A binder for this site on a bacterial HicA family toxin, from a type II toxin-antitoxin system, has to satisfy several kinds of chemistry at once. The target's helices present acidic glutamates and a basic arginine alongside nonpolar alanine and leucine, while a loop adds rigid proline rings. The problem is to cover the nonpolar surface without stranding the charged and polar groups around it.

The target sequence is: MSELPSVNPEACIKALQRAGFYVARQKGSHVQMRRDSPPPARTVPVPVSRKPLPRGTLRAILKLAGLTVEEFLELLK

The starting binder is a 115-residue nanobody: QLQLVESGGGLVQAGGSMRLSCAASRNIADYTMGWHRQAPGKQRELVAKILFLYLRYADSVKGRFTISRDNTKNTVYLQMNSLKVEDTAVYYCAAREIGGALAYWGQGTQVTVSS

All the structures and outcomes here are computed predictions, and none has been measured in an experiment. Residues are numbered sequentially along each chain, without an antibody numbering scheme.

The nanobody starts out leaning mostly on CDR2, the second of its three binding loops. Its K49 and R56 form salt bridges with target E74, while its L51, F52, L53 and Y54 cover a surface that includes target R18, A19, P38 and L75. Binder A29 in CDR1 and G99 in CDR3 reach target P38 and E71, respectively. Each design mutates the parent sequence, meaning the best one so far, and is compared with it.

## Design 1: D30N

With D30N in CDR1, the nanobody is predicted to bind better. The original aspartate only grazes target P38 and P39, whereas asparagine rests against P38 and hydrogen bonds to the backbone of P39.

A proline backbone offers a carbonyl acceptor but no NH donor. Asparagine's amide can donate to that carbonyl and a charged aspartate cannot, which probably explains the gain. D30N joins the parent sequence.

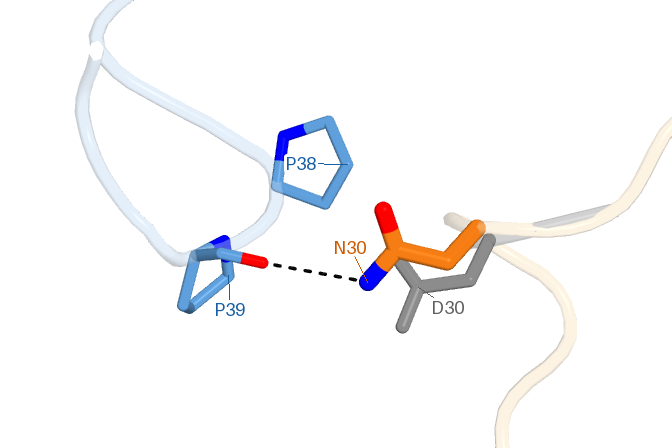
D30N beside target P38 and P39, with the old side chain in gray, the new one in orange and target residues in blue. Throughout, dashed lines are the polar contacts of just the one model drawn; the discussion ignores those that don't recur across predictions.

## Design 2: I98L

Computed binding drops sharply with I98L in CDR3. The isoleucine makes only glancing contact with target G66, L67 and E71, yet the leucine version cannot be placed reliably on the target. Moving the side chain's branch point may alter the loop's shape, but such light contacts do not explain so large a loss.

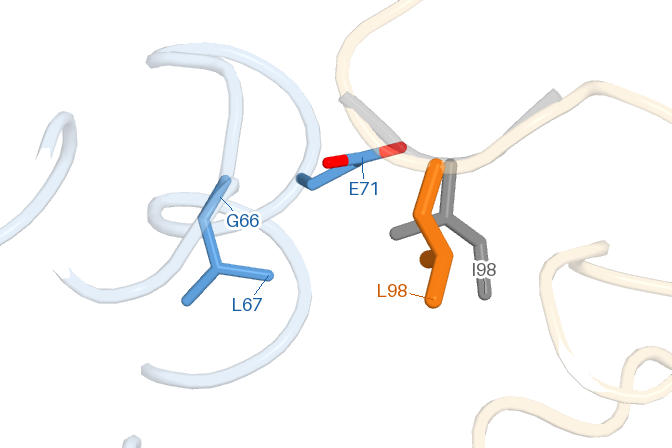
I98L near target G66, L67 and E71.

## Design 3: K49R

K49R, in CDR2, is predicted to bind worse. Lysine both lies against target E74 and forms a salt bridge with it. Arginine keeps the salt bridge but loses the close packing, which suggests that its broad guanidinium group fits this spot less well despite carrying the same charge. K49 stays.

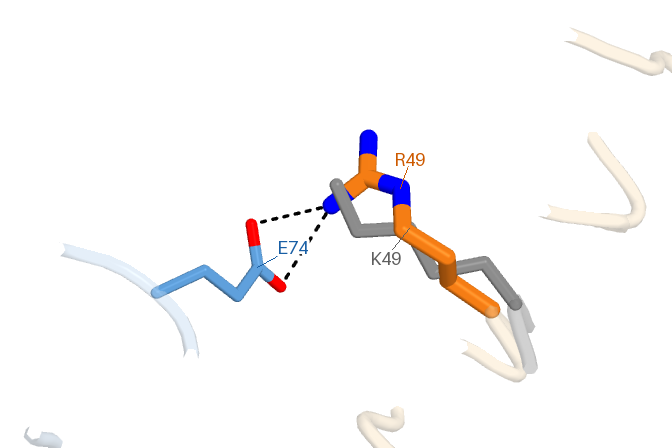
K49R with target E74.

## Design 4: L53V/R56T

Making L53V/R56T in CDR2 lowers computed binding. Valine still touches target R18, but the backbone-to-backbone hydrogen bond that leucine makes with that residue is gone. Threonine has no lasting target contact, giving up arginine's salt bridge to target E74 along with its potentially repulsive proximity to target K77. Binder Y54 also loses its packing against E74.

Either mutation could be responsible, and this design cannot separate them. Neither is kept.

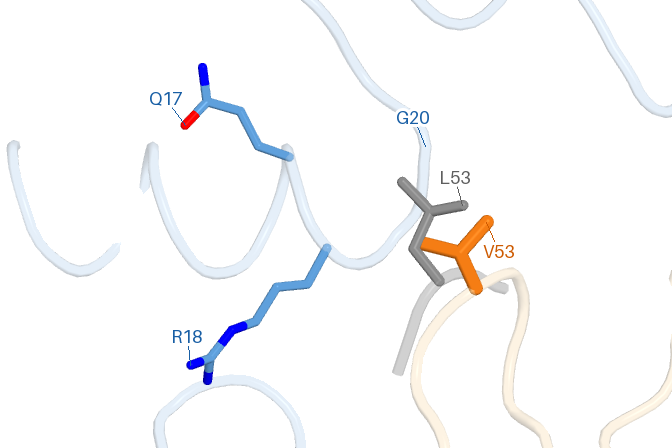
L53V with target Q17, R18 and G20.

## Design 5: N30F

The N30F design is predicted to bind worse. Phenylalanine lies against target P38 and P39, a reasonable pairing since aromatic rings often stack with proline. However, its side chain cannot replace asparagine's hydrogen bond to the P39 backbone, and binder F52 loses contact with P38. As with aspartate, the missing donor seems to matter, so N30 remains.

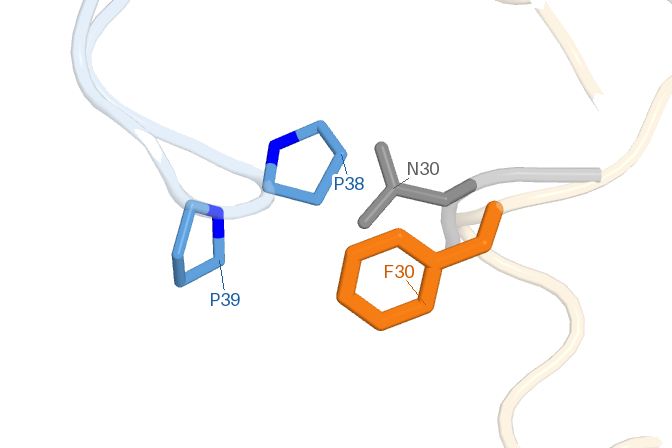
N30F next to target P38 and P39.

## Design 6: G99K

G99K in CDR3 sends computed binding far down. In the parent sequence, the glycine backbone hydrogen bonds to target E71. Lysine might look like a natural partner for that glutamate, but the prediction no longer settles on a trustworthy complex. The loop may need a backbone shape that favors glycine, or there may be no room for a long side chain.

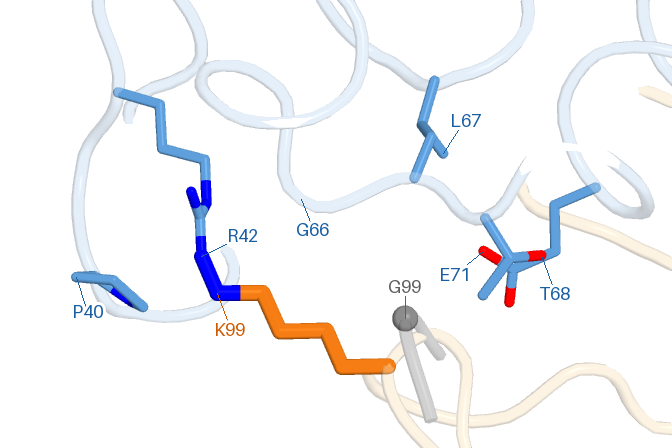
G99K among target residues including G66, L67, T68 and E71.

## Design 7: L53G

With L53G, the nanobody is predicted to bind much worse. Leucine sits against target R18 and shares a backbone hydrogen bond with it, while glycine hardly reaches it. Binder N30 also loses its bond to target P39. Binder Y54 and R56 make new contacts with target E74, but these do not compensate.

Both glycine here and valine in the earlier double mutant lose the bond to R18, although they have the backbone atoms to make it. Leucine's side chain may therefore help hold the backbone in position.

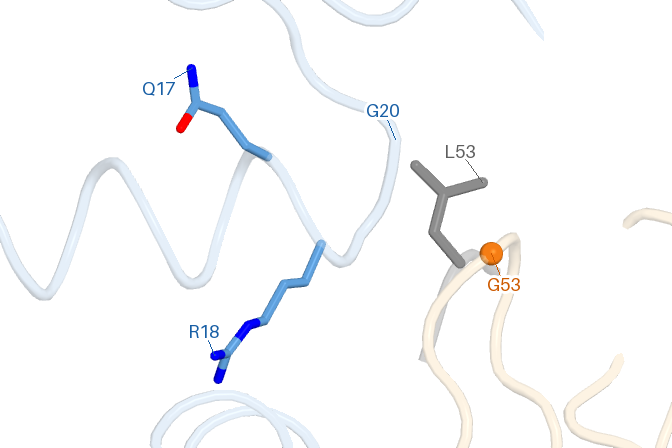
L53G alongside target Q17, R18 and G20.

## Design 8: N30F/F52Y

Computed binding falls steeply for N30F/F52Y. In the parent sequence, N30 bonds to target P39 and F52 nestles against target A19, R35 and P38. The double mutant has no dependable binding arrangement.

N30F alone causes a smaller loss, so F52Y appears to add damage, at least in this combination. Tyrosine's extra hydroxyl may be hard to accommodate there. Both mutations are dropped.

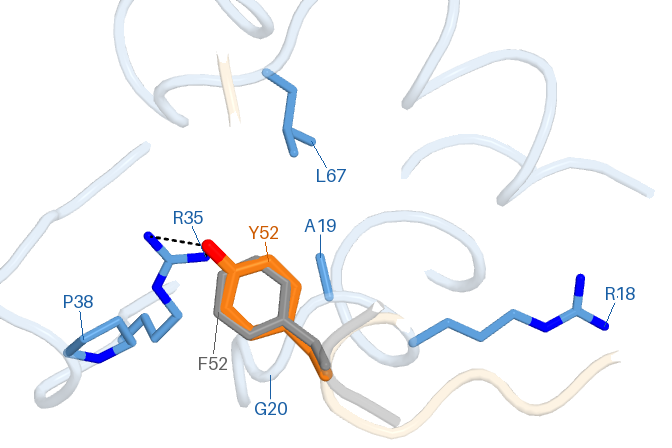
F52Y with nearby target residues including A19, R35 and P38.

## Design 9: Y54D

Y54D, in CDR2, is predicted to bind far worse. The tyrosine ring spans target R18, E74 and L75, and with aspartate the nanobody's placement becomes uncertain. A likely reason is that the mutation removes a broad contact surface while putting a negative charge near the acidic E74.

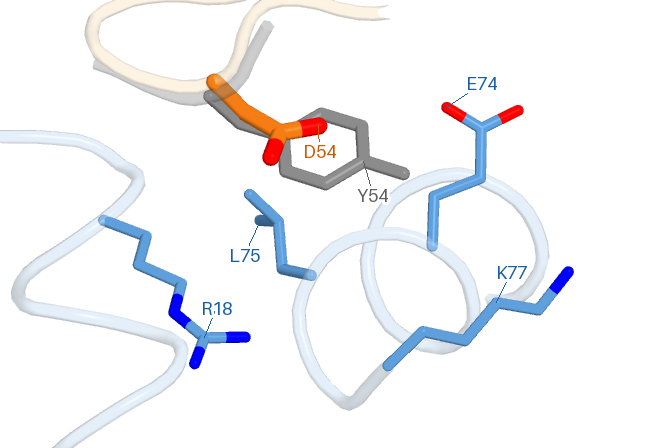
Y54D with target R18, E74, L75 and K77.

## Design 10: Y54H

Computed binding goes up with Y54H. Histidine gives up tyrosine's contact with target R18, but stays against target E74 and L75 and adds hydrogen bonds to both the side chain and the backbone of E74. Binder L51 and R56 now press against that glutamate too.

The smaller ring seems to preserve a flat contact surface while bringing its nitrogens within bonding distance of E74. Y54H is carried forward with D30N.

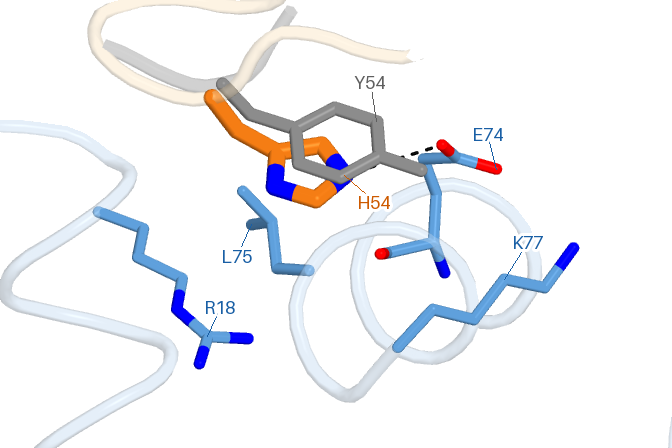
Y54H beside target R18, E74, L75 and K77.

## Design 11: H54R

The H54R design is predicted to bind much worse than the new parent sequence. Histidine hydrogen bonds to target E74 and touches target L75, whereas arginine yields no reliable complex to inspect.

Opposite charge to E74 is evidently not enough. Arginine may be too long, or be repelled by target R18 and K77. Of the residues tried here, the two with rings fare far better than either charged alternative.

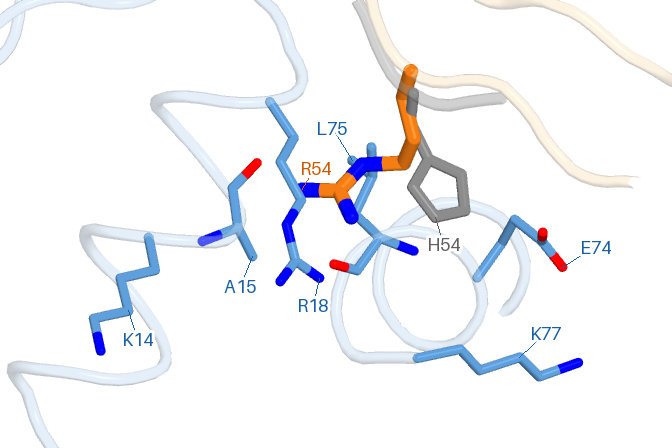
H54R laid onto the earlier design's pose, near target residues including R18, E74, L75 and K77.

## Design 12: F52L/L55I

Together, F52L/L55I in CDR2 raise computed binding. Leucine at binder position 52 touches target A19, R35 and P38, just as phenylalanine does, and position 55 has no consistent target contact before or after. What is new is a backbone-to-backbone hydrogen bond between binder H54 and target R18.

The loop may be settling into a closer fit, though neither mutation is tested alone and so neither can take the credit. Both enter the parent sequence.

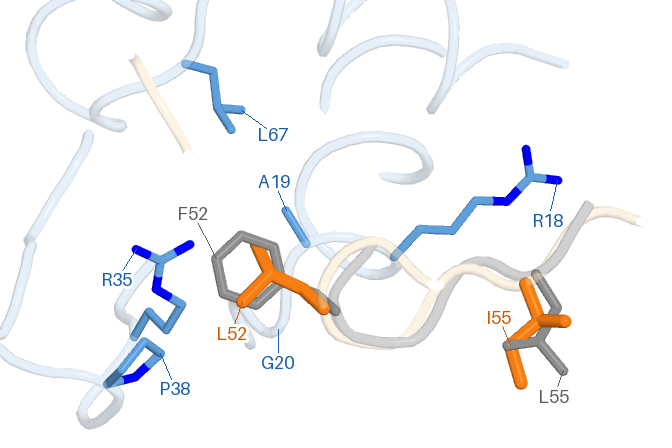
F52L/L55I with target residues including R18, A19, R35 and P38.

## Design 13: A29V/A101S

A29V/A101S is predicted to bind worse. In CDR1, valine turns alanine's faint contact with target P38 into a fuller one. In CDR3, neither alanine nor serine at position 101 engages the target steadily. These contacts offer no clear reason for the loss, and the pair is not kept.

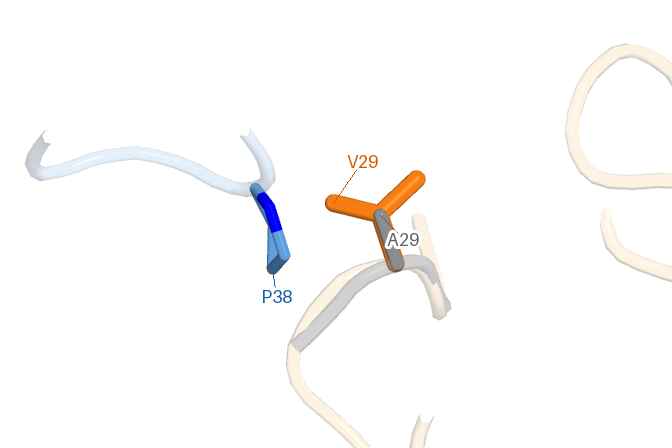
A29V, from the double mutant, next to target P38.

## Design 14: A29V

Computed binding also goes down with A29V alone. Valine again sits more fully against target P38 than alanine does, and this time the neighboring binder N30 loses its hydrogen bond to target P39.

Extra bulk may disturb how CDR1 meets the prolines. That bond is not lost in the double mutant, however, so it is unlikely to be the whole explanation.

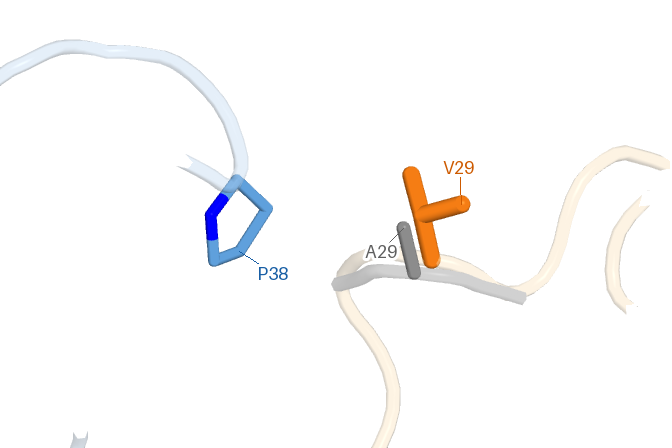
A29V with target P38.

## Design 15: A101S

On its own, A101S leaves computed binding about the same. Neither side chain holds a contact with the target, so the added hydroxyl appears to have little to do. Together with the previous design, this points to A29V as the source of the double mutant's loss. The parent sequence retains A101.

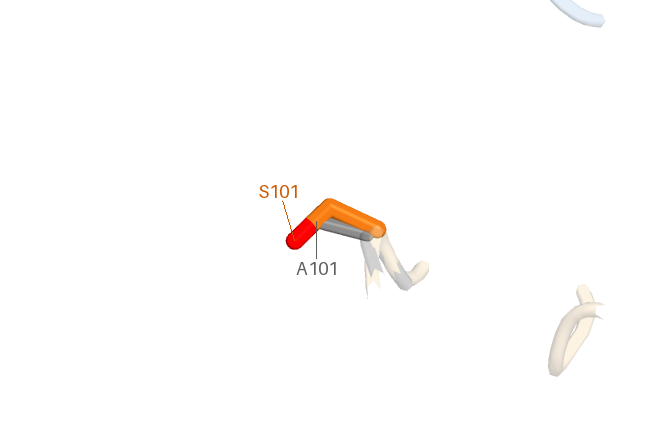
A101S, with no target residue close enough to be drawn.

## Design 16: N30S/L51N

With N30S/L51N, the nanobody is predicted to bind far worse. In the parent sequence, N30 bonds to the target's proline loop and L51 lies across target E71, E74 and L75. The mutant cannot be positioned with any certainty.

Serine may be too short to reach the P39 backbone, and asparagine puts a polar amide where leucine covers nonpolar atoms. How the loss divides between them is unknown.

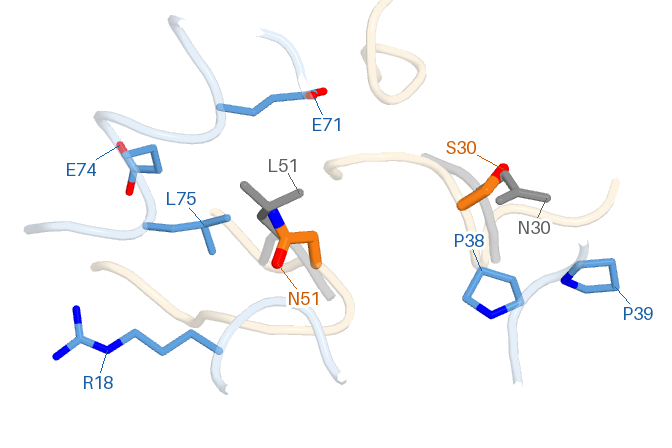
N30S/L51N laid onto the earlier design's pose, with target residues including P38, P39, E71, E74 and L75.

## Design 17: E97R

E97R in CDR3 makes essentially no difference to computed binding. Glutamate and arginine alike only skim target E71. Reversing the charge near an acidic residue might be expected to help, but this position is probably too peripheral for it to count, and the mutation is not adopted.

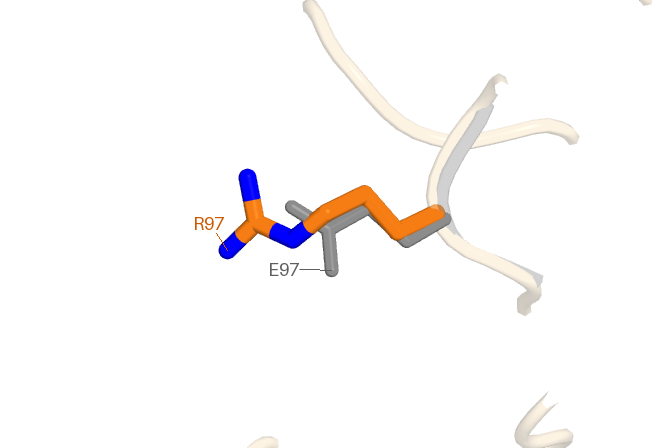
E97R, shown without target residues because none is near enough to be drawn.

## The resulting nanobody

The best sequence overall is design 12, which carries D30N/F52L/Y54H/L55I. It is predicted to bind far better than the starting nanobody, and its interface is modelled with confidence.

Its sequence is: QLQLVESGGGLVQAGGSMRLSCAASRNIANYTMGWHRQAPGKQRELVAKILLLHIRYADSVKGRFTISRDNTKNTVYLQMNSLKVEDTAVYYCAAREIGGALAYWGQGTQVTVSS

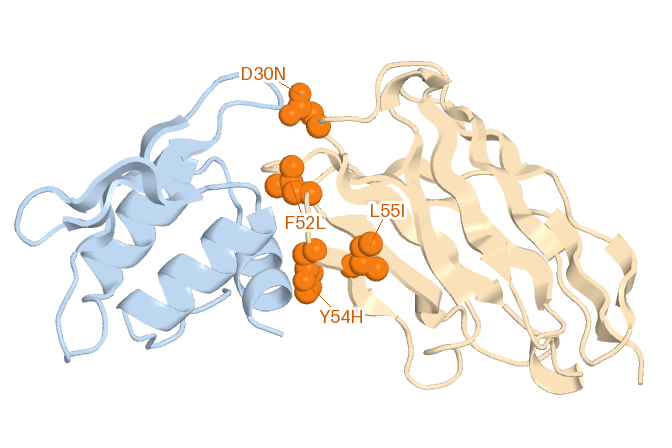
The whole final complex, with the target in pale blue, the binder in pale orange and the side chains that differ from the start as orange spheres.

## What this target wants from a binder

The predictions favor an interface carried by CDR2 and centered on target E74. Binder K49 and R56 supply salt bridges to it, with lysine preferred over arginine at 49. Position 54 does best with histidine, a compact ring that can hydrogen bond. Leucines provide the surrounding nonpolar cover: binder L51 over target E71, E74 and L75, binder L52 against target A19, R35 and P38, and binder L53 along target R18, whose backbone pairs with the loop's own.

At the edges, the predictions favor asparagine at binder position 30 as a donor to the target's P39 backbone, a small alanine at 29, and isoleucine and glycine left in place at 98 and 99. The mutations tried at binder positions 97 and 101 make little difference. The changes to avoid, judging by computed binding, are aspartate or arginine at 54, glycine at 53, added bulk at 29 or 30, leucine at 98 and lysine at 99.